Client: The target is a bacterial cupin type-2 domain-containing protein.

Target sequence: MTNEAWVMREKDAEVIERPALRLLADGEHTGGLLGANRLSLRPGEPGTKPHYHRKSAEAFYVLDGALRMLVGAETITVERGGYVVIPSGVRHAFAAPPEIAADVLITLAPGVDRFGYFRVLPEILRGNVAPEEVERLHERYDVHFVDAPEWDSPQPAP

Starting minibinder: MSDLQLFVELGYILREAQRLARELGRALPFSPEQRAVLEAILRQQGYSERSARRRVERYERMSPGRQARALRRLWFRVALQFVGS

Modelled complex:
Amino acid sequence: MTNEAWVMREKDAEVIERPALRLLADGEHTGGLLGANRLSLRPGEPGTKPHYHRKSAEAFYVLDGALRMLVGAETITVERGGYVVIPSGVRHAFAAPPEIAADVLITLAPGVDRFGYFRVLPEILRGNVAPEEVERLHERYDVHFVDAPEWDSPQPAP
Amino acid sequence: MSDLQLFVELGYILREAQRLARELGRALPFSPEQRAVLEAILRQQGYSERSARRRVERYERMSPGRQARALRRLWFRVALQFVGS
């Protein structure tokens, strides 16, 4: 029933191990209004390369630690309790800072099919998806990677 | 070449290395273009210019099975950074 509350308890959330995601709500659960997932990164863990979404704004609420982010052309660090909204079309990237973990609630508005994207990641990571199909999946799931030389992914520890 | 193009090209290098190992029992000898792609990717993963060159040379000396597995591990590390959340 689309007119009932969607309740997800953490113990029941689907887990994607790499990156560490807990899947909380997708567009189909909320009548297309919202999607939400929890992301956990270890200290210094490389996050994502710069990208944007055409369909949704994306909000980041830092539950614990801190999150290093590219937002448009600026790099910022957001500590616990901080809130950032990335409008659709705006380039962004993120990572855990070198010595601090990141634990983040990520919300999309409107909600779209994000669970489908996250569920295909294991096969992509295993190298079981042809390169041309990976490009089609990015288009299908509204993920558009762009270069941002001012953003450096975290490096392995010295 | 964009970071995404490098990632896609790594996929093609991996597929060809796997094909040669499986079908011919041979390691992939890297073309100059493939070497440039691999070196660029390794630089992005934190290798110095010199260390990236040495790593690619090591890939070339591996047995076919080892080469394919090493390239698959590199693919995994790179692909993890192309998760658009």

Consultant: All structures and outcomes here are computed predictions, untested by experiment.

Client: Binder Arg15, in helix 1, forms a salt bridge with target Glu132. Does R15F make this a weaker binder?

Consultant: No, it is predicted to be stronger. Phe15 lies along the target from Gly127 to Pro131, and covering that loop probably outweighs the lost charge pair. This design becomes the template, the best so far, which later replacements build on.

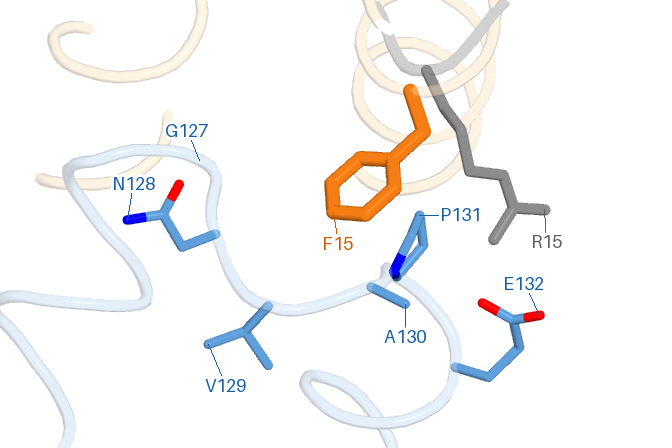
R15F beside target residues Gly127 to Glu132, with the old side chain gray, the new one orange and the target's residues blue. Here and below, any dashes link polar atoms that lie close in one sampled model; a bond that most other predictions lack is treated as absent in the text.

Client: Gly84, in the binder's tail, makes a backbone hydrogen bond to target Tyr117. Is binding impaired by G84I?

Consultant: Yes, severely, in the prediction. Ile84 reaches the target's Pro19, Leu39 and Phe94, but binder Ser85 loses its bond to target His53. The tail may need glycine's small size and flexibility.

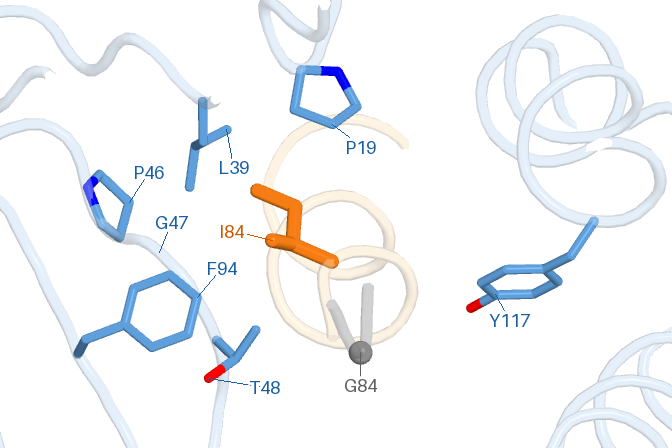
G84I with target Pro19, Leu39, Phe94 and Tyr117.

Client: Binder Gln81, in helix 4, touches target Pro46 and bonds through its backbone to Thr48 and Lys49. With Q81W, would the binder hold on more firmly?

Consultant: No, far less firmly, the model suggests. No reliable bound arrangement emerges; the large indole may not fit against this target loop.

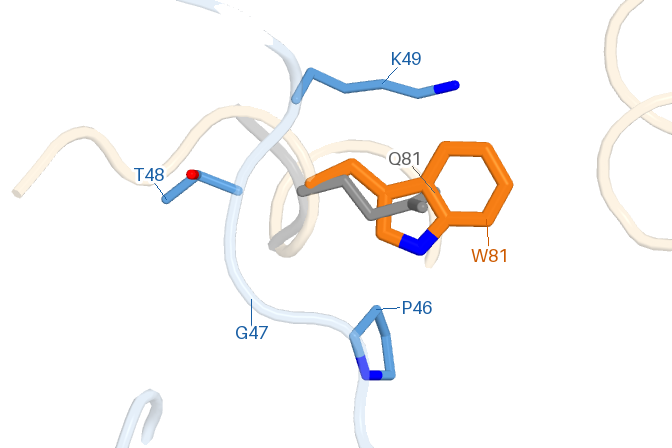
Q81W with target residues Pro46 to Lys49.

Client: Binder Val83 touches target Pro19 and Leu121 and bonds to Thr48, while binder Ser85 meets His53 and Phe94. Would V83P with S85F tighten or loosen the grip?

Consultant: Loosen it greatly, by prediction. The binder's placement becomes uncertain, and this design alone cannot separate the two replacements.

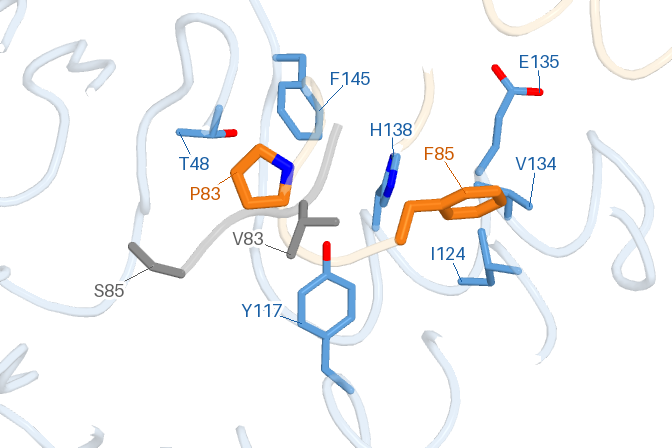
V83P and S85F overlaid on the template's pose, with target Thr48, Tyr117 and Phe145.

Client: Binder Trp75 rests on target Gly127 and hydrogen-bonds to Ile124's backbone. How would W75Y with V83P change the interaction?

Consultant: It is expected to weaken it sharply. Tyr75 keeps only the Gly127 contact, and Pro83 loses target Leu121 and the Thr48 bond. Proline, shared with the previous design, is the suspect: it restricts the backbone and has no amide hydrogen to donate.

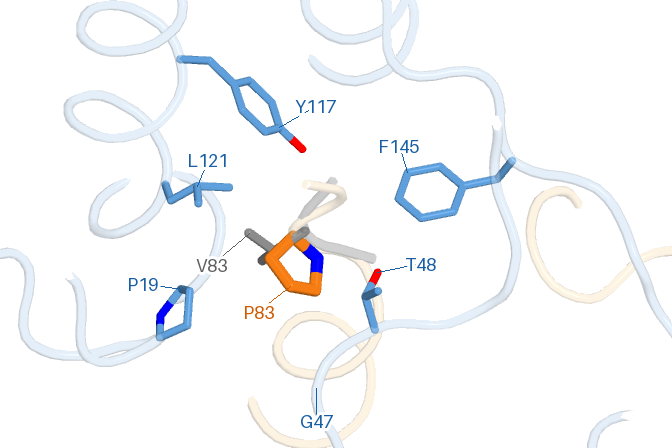
V83P with target Pro19, Thr48, Tyr117 and Leu121.

Client: Does W75Y with S85F, at those same sites, improve binding?

Consultant: Yes, according to the model. Phe85 enters a largely hydrophobic target pocket including Leu21, Leu39, Phe94, Ile106 and Phe118, its backbone bonding to His51 and His53. Neither replacement can take sole credit, but the result further implicates Pro83 in the earlier losses. Both carry forward into the template.

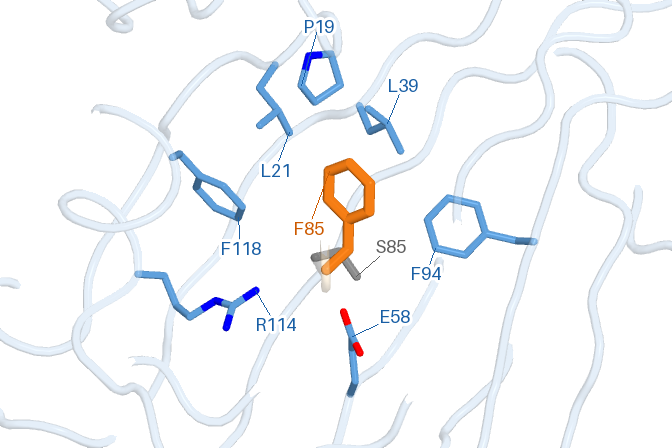
S85F with target Leu21, Leu39, Phe94 and Phe118.

Client: Binder Leu14 only grazes target Gly127. Does L14A make this a weaker binder?

Consultant: Yes, much weaker in the prediction. Ala14 has no lasting target contact, and binder Ala79 and Gln81 lose contacts too. Perhaps the leucine braces the binder's helices from within.

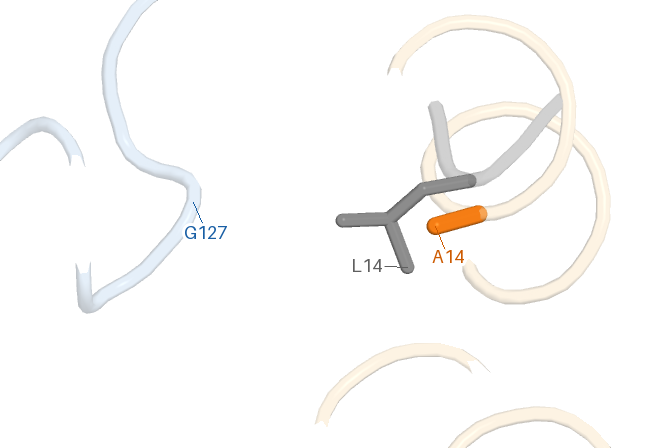
L14A near target Gly127.

Client: Binder Gln45, in helix 2, just brushes target Pro156. Is binding impaired by Q45E?

Consultant: No, predicted binding is preserved. Glu45 stays clear of the target, so its charge probably matters little. The template keeps glutamine.

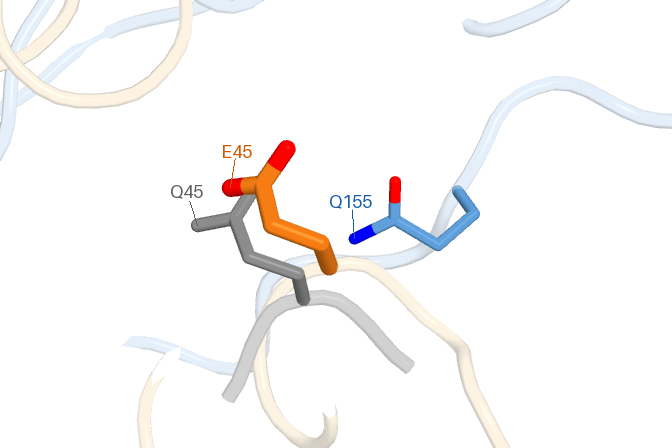
Q45E near target Gln155.

Client: Binder Ala79 sits against target Leu125. Would A79R give a firmer hold?

Consultant: No, the modelled hold is far weaker, with no dependable placement. A long, charged side chain probably suits this close hydrophobic contact poorly.

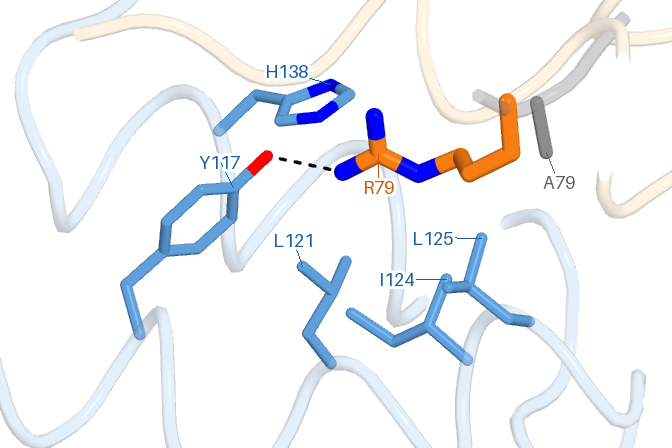
A79R with target Leu121, Ile124 and Leu125.

Client: Binder Tyr47 has no stable target contact, while Phe82 lies against target Lys49 and Phe145. Would Y47N with F82L tighten or loosen the grip?

Consultant: The prediction is a much looser grip, again without a trustworthy pose. Leucine may fail to replace the aromatic packing, or Tyr47 may support the binder's fold.

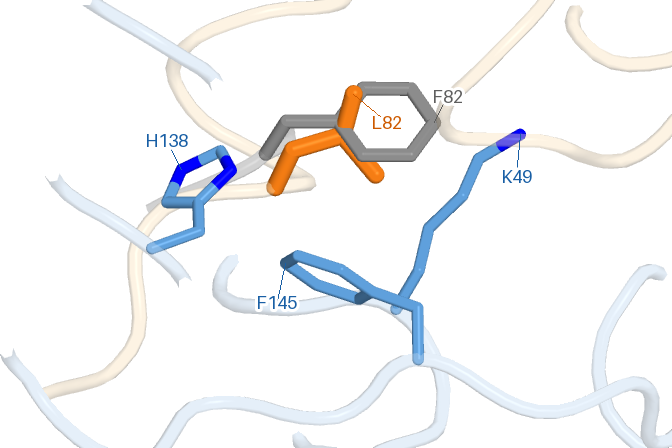
F82L with target Lys49, His138 and Phe145.

Client: Gly46, in a binder loop, makes no persistent target contact. How would G46N change the interaction?

Consultant: It likely wouldn't, the model says. Asn46 touches target Gln155, apparently too peripheral a contact to help. The template stays.

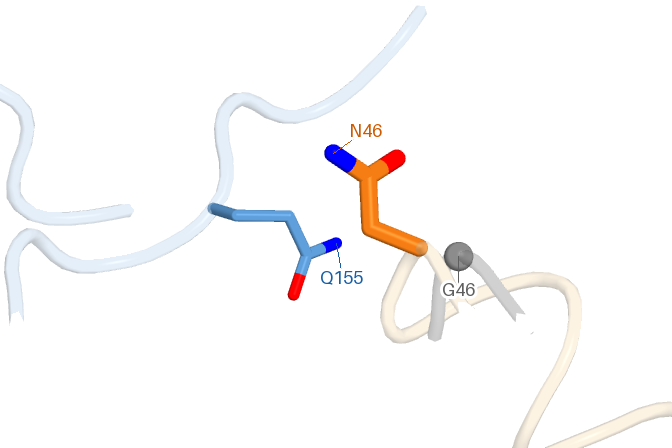
G46N near target Gln155.

Client: Binder Arg72 leans on target Arg126, and Gly84's backbone bonds to target Arg114 and Tyr117. Does R72E with G84F improve binding?

Consultant: No, it makes predicted binding far worse. Glu72 leaves the target. Phe84 gains target His138, Tyr141 and Val143, but neighboring binder residues lose contacts with Pro19 and Thr48. Either replacement could be responsible, though the result echoes G84I.

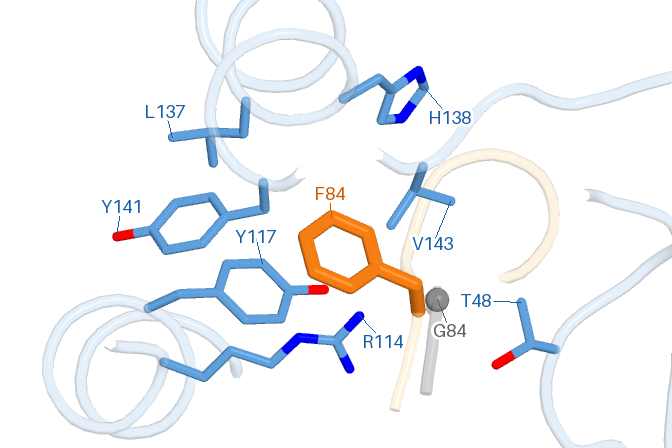
G84F with target Arg114, Tyr117, His138, Tyr141 and Val143.

Client: In helix 1, binder Leu4 touches target Phe145 and Val8 touches Glu135. Do L4Y and V8I together make this a weaker binder?

Consultant: No, a stronger one, as modelled. Tyr4 keeps Phe145, adds target Glu135 and hydrogen-bonds to His138, while Ile8 extends to Val134. The larger pair probably fits the target's helix more closely, though their shares are unknown. This design becomes the template.

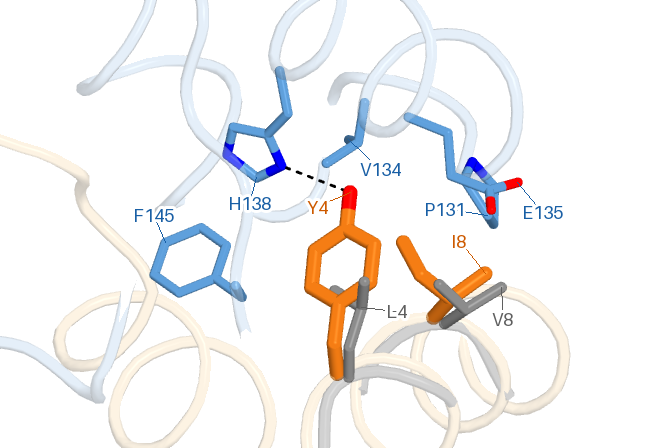
L4Y and V8I with target Val134, Glu135, His138 and Phe145.

Client: Binder Asp3 forms a salt bridge with target Lys49 and a backbone bond to Asp147, and lies near the negative charges of Asp147 and Asp152. Is binding impaired by D3Q?

Consultant: No, it is expected to hold steady. Gln3 hydrogen-bonds to Lys49 and keeps the backbone bond. Losing both attraction and repulsion may cancel out. Asp3 stays.

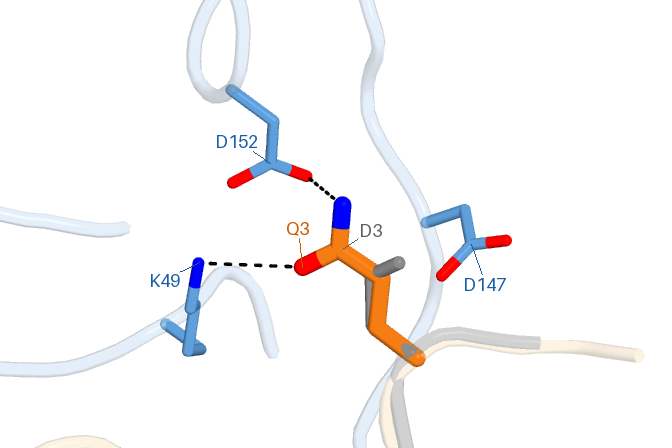
D3Q with target Lys49, Asp147 and Asp152.

Client: Binder Phe15 covers target Gly127 to Pro131, and Ala79 meets Leu125. With F15V and A79I, would the binder hold on more firmly?

Consultant: No, much less firmly, by prediction. Val15 reaches only Pro131. Ile79 adds target Ile124, but binder Arg72 and Tyr75 lose contacts with the target's loop. Lost coverage, crowding at 79, or both could explain it.

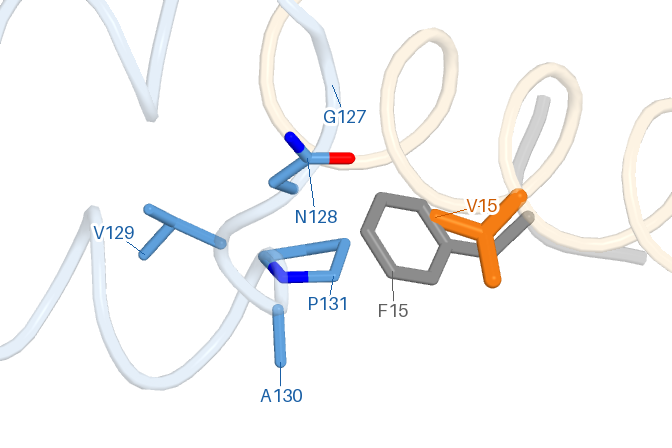
F15V with target residues Gly127 to Pro131.

Client: Binder Gln18 skims target Gly127, and Phe76 contacts target Arg18 and Leu125. Would Q18H with F76Y tighten or loosen the grip?

Consultant: Neither, the model suggests. His18 makes no regular contact, and Tyr76 loses Arg18 but keeps Leu125, perhaps the more important partner. The template is unchanged.

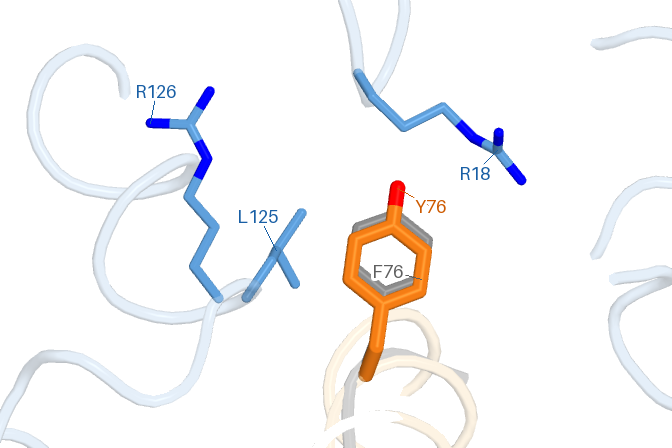
F76Y with target Arg18, Leu125 and Arg126.

Client: Binder Phe85 fills the target's pocket and bonds to His51 and His53. How would F85T change the interaction?

Consultant: It is predicted to change little. Thr85 keeps only target Phe118 and gains a backbone bond to Arg114. The contacts don't explain why so much packing is dispensable, which cautions against crediting the earlier gain to pocket filling. The template retains Phe85.

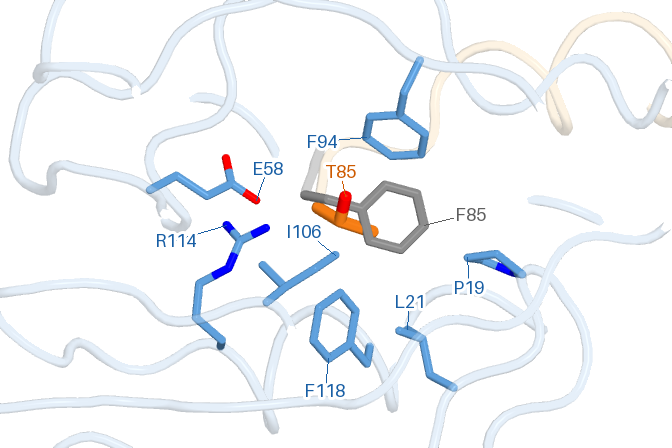
F85T with target Leu21, Phe94, Arg114 and Phe118.

Client: Back at binder Asp3, between target Lys49 and Asp147, does D3S improve binding?

Consultant: No, the computed effect is roughly neutral. Ser3 gives up Lys49 but bonds to Asp147 through both backbone and side chain. As with glutamine, the salt bridge seems optional.

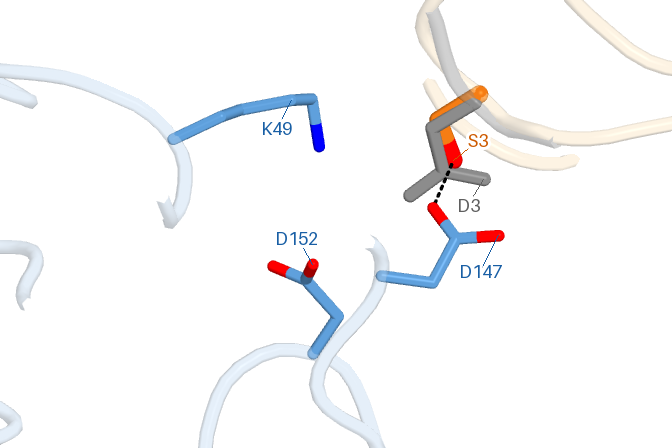
D3S with target Lys49, Asp147 and Asp152.

Client: Which design is best overall?

Consultant: The template carrying L4Y, V8I, R15F, W75Y and S85F. It is predicted to bind far better than the start, with a confidently modelled interface.

Final sequence: MSDYQLFIELGYILFEAQRLARELGRALPFSPEQRAVLEAILRQQGYSERSARRRVERYERMSPGRQARALRRLYFRVALQFVGF

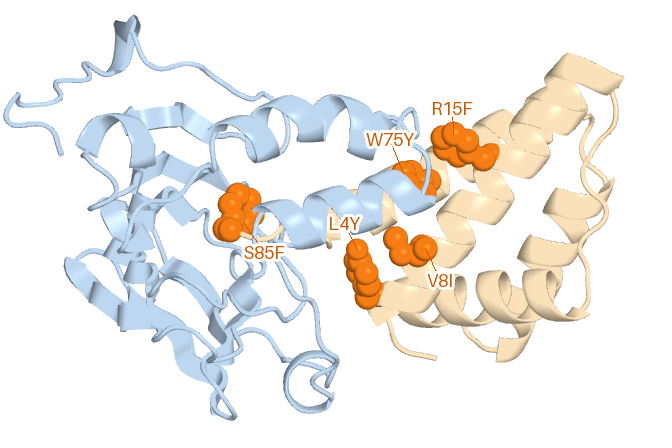
The final complex, target pale blue and binder pale orange, with side chains that differ from the start as orange spheres.

Client: What does this target want from a binder?

Consultant: The predictions favor an interface built from helix 1, helix 4 and the tail. In helix 1, they favor phenylalanine at 15 over the target's Gly127 to Pro131 stretch, Tyr4 and Ile8 together against Val134, Glu135 and His138, and leucine at 14, probably for support.

In helix 4, they favor small Ala79 and an aromatic residue at 76 against target Leu125, with Gln81 along target Thr48 and Lys49. Arg72 and Tyr75 beside the target's loop, and Phe82 against target Phe145, look worth keeping, though none is varied alone. The tail does best with Val83 and Gly84, whose backbones bond to the target.

Binder positions 3, 45, 46 and 85 tolerate the alternatives tried. The predictions argue against proline at 83, bulk at 79, 81 or 84, and shrinking the side chains at 14 or 15.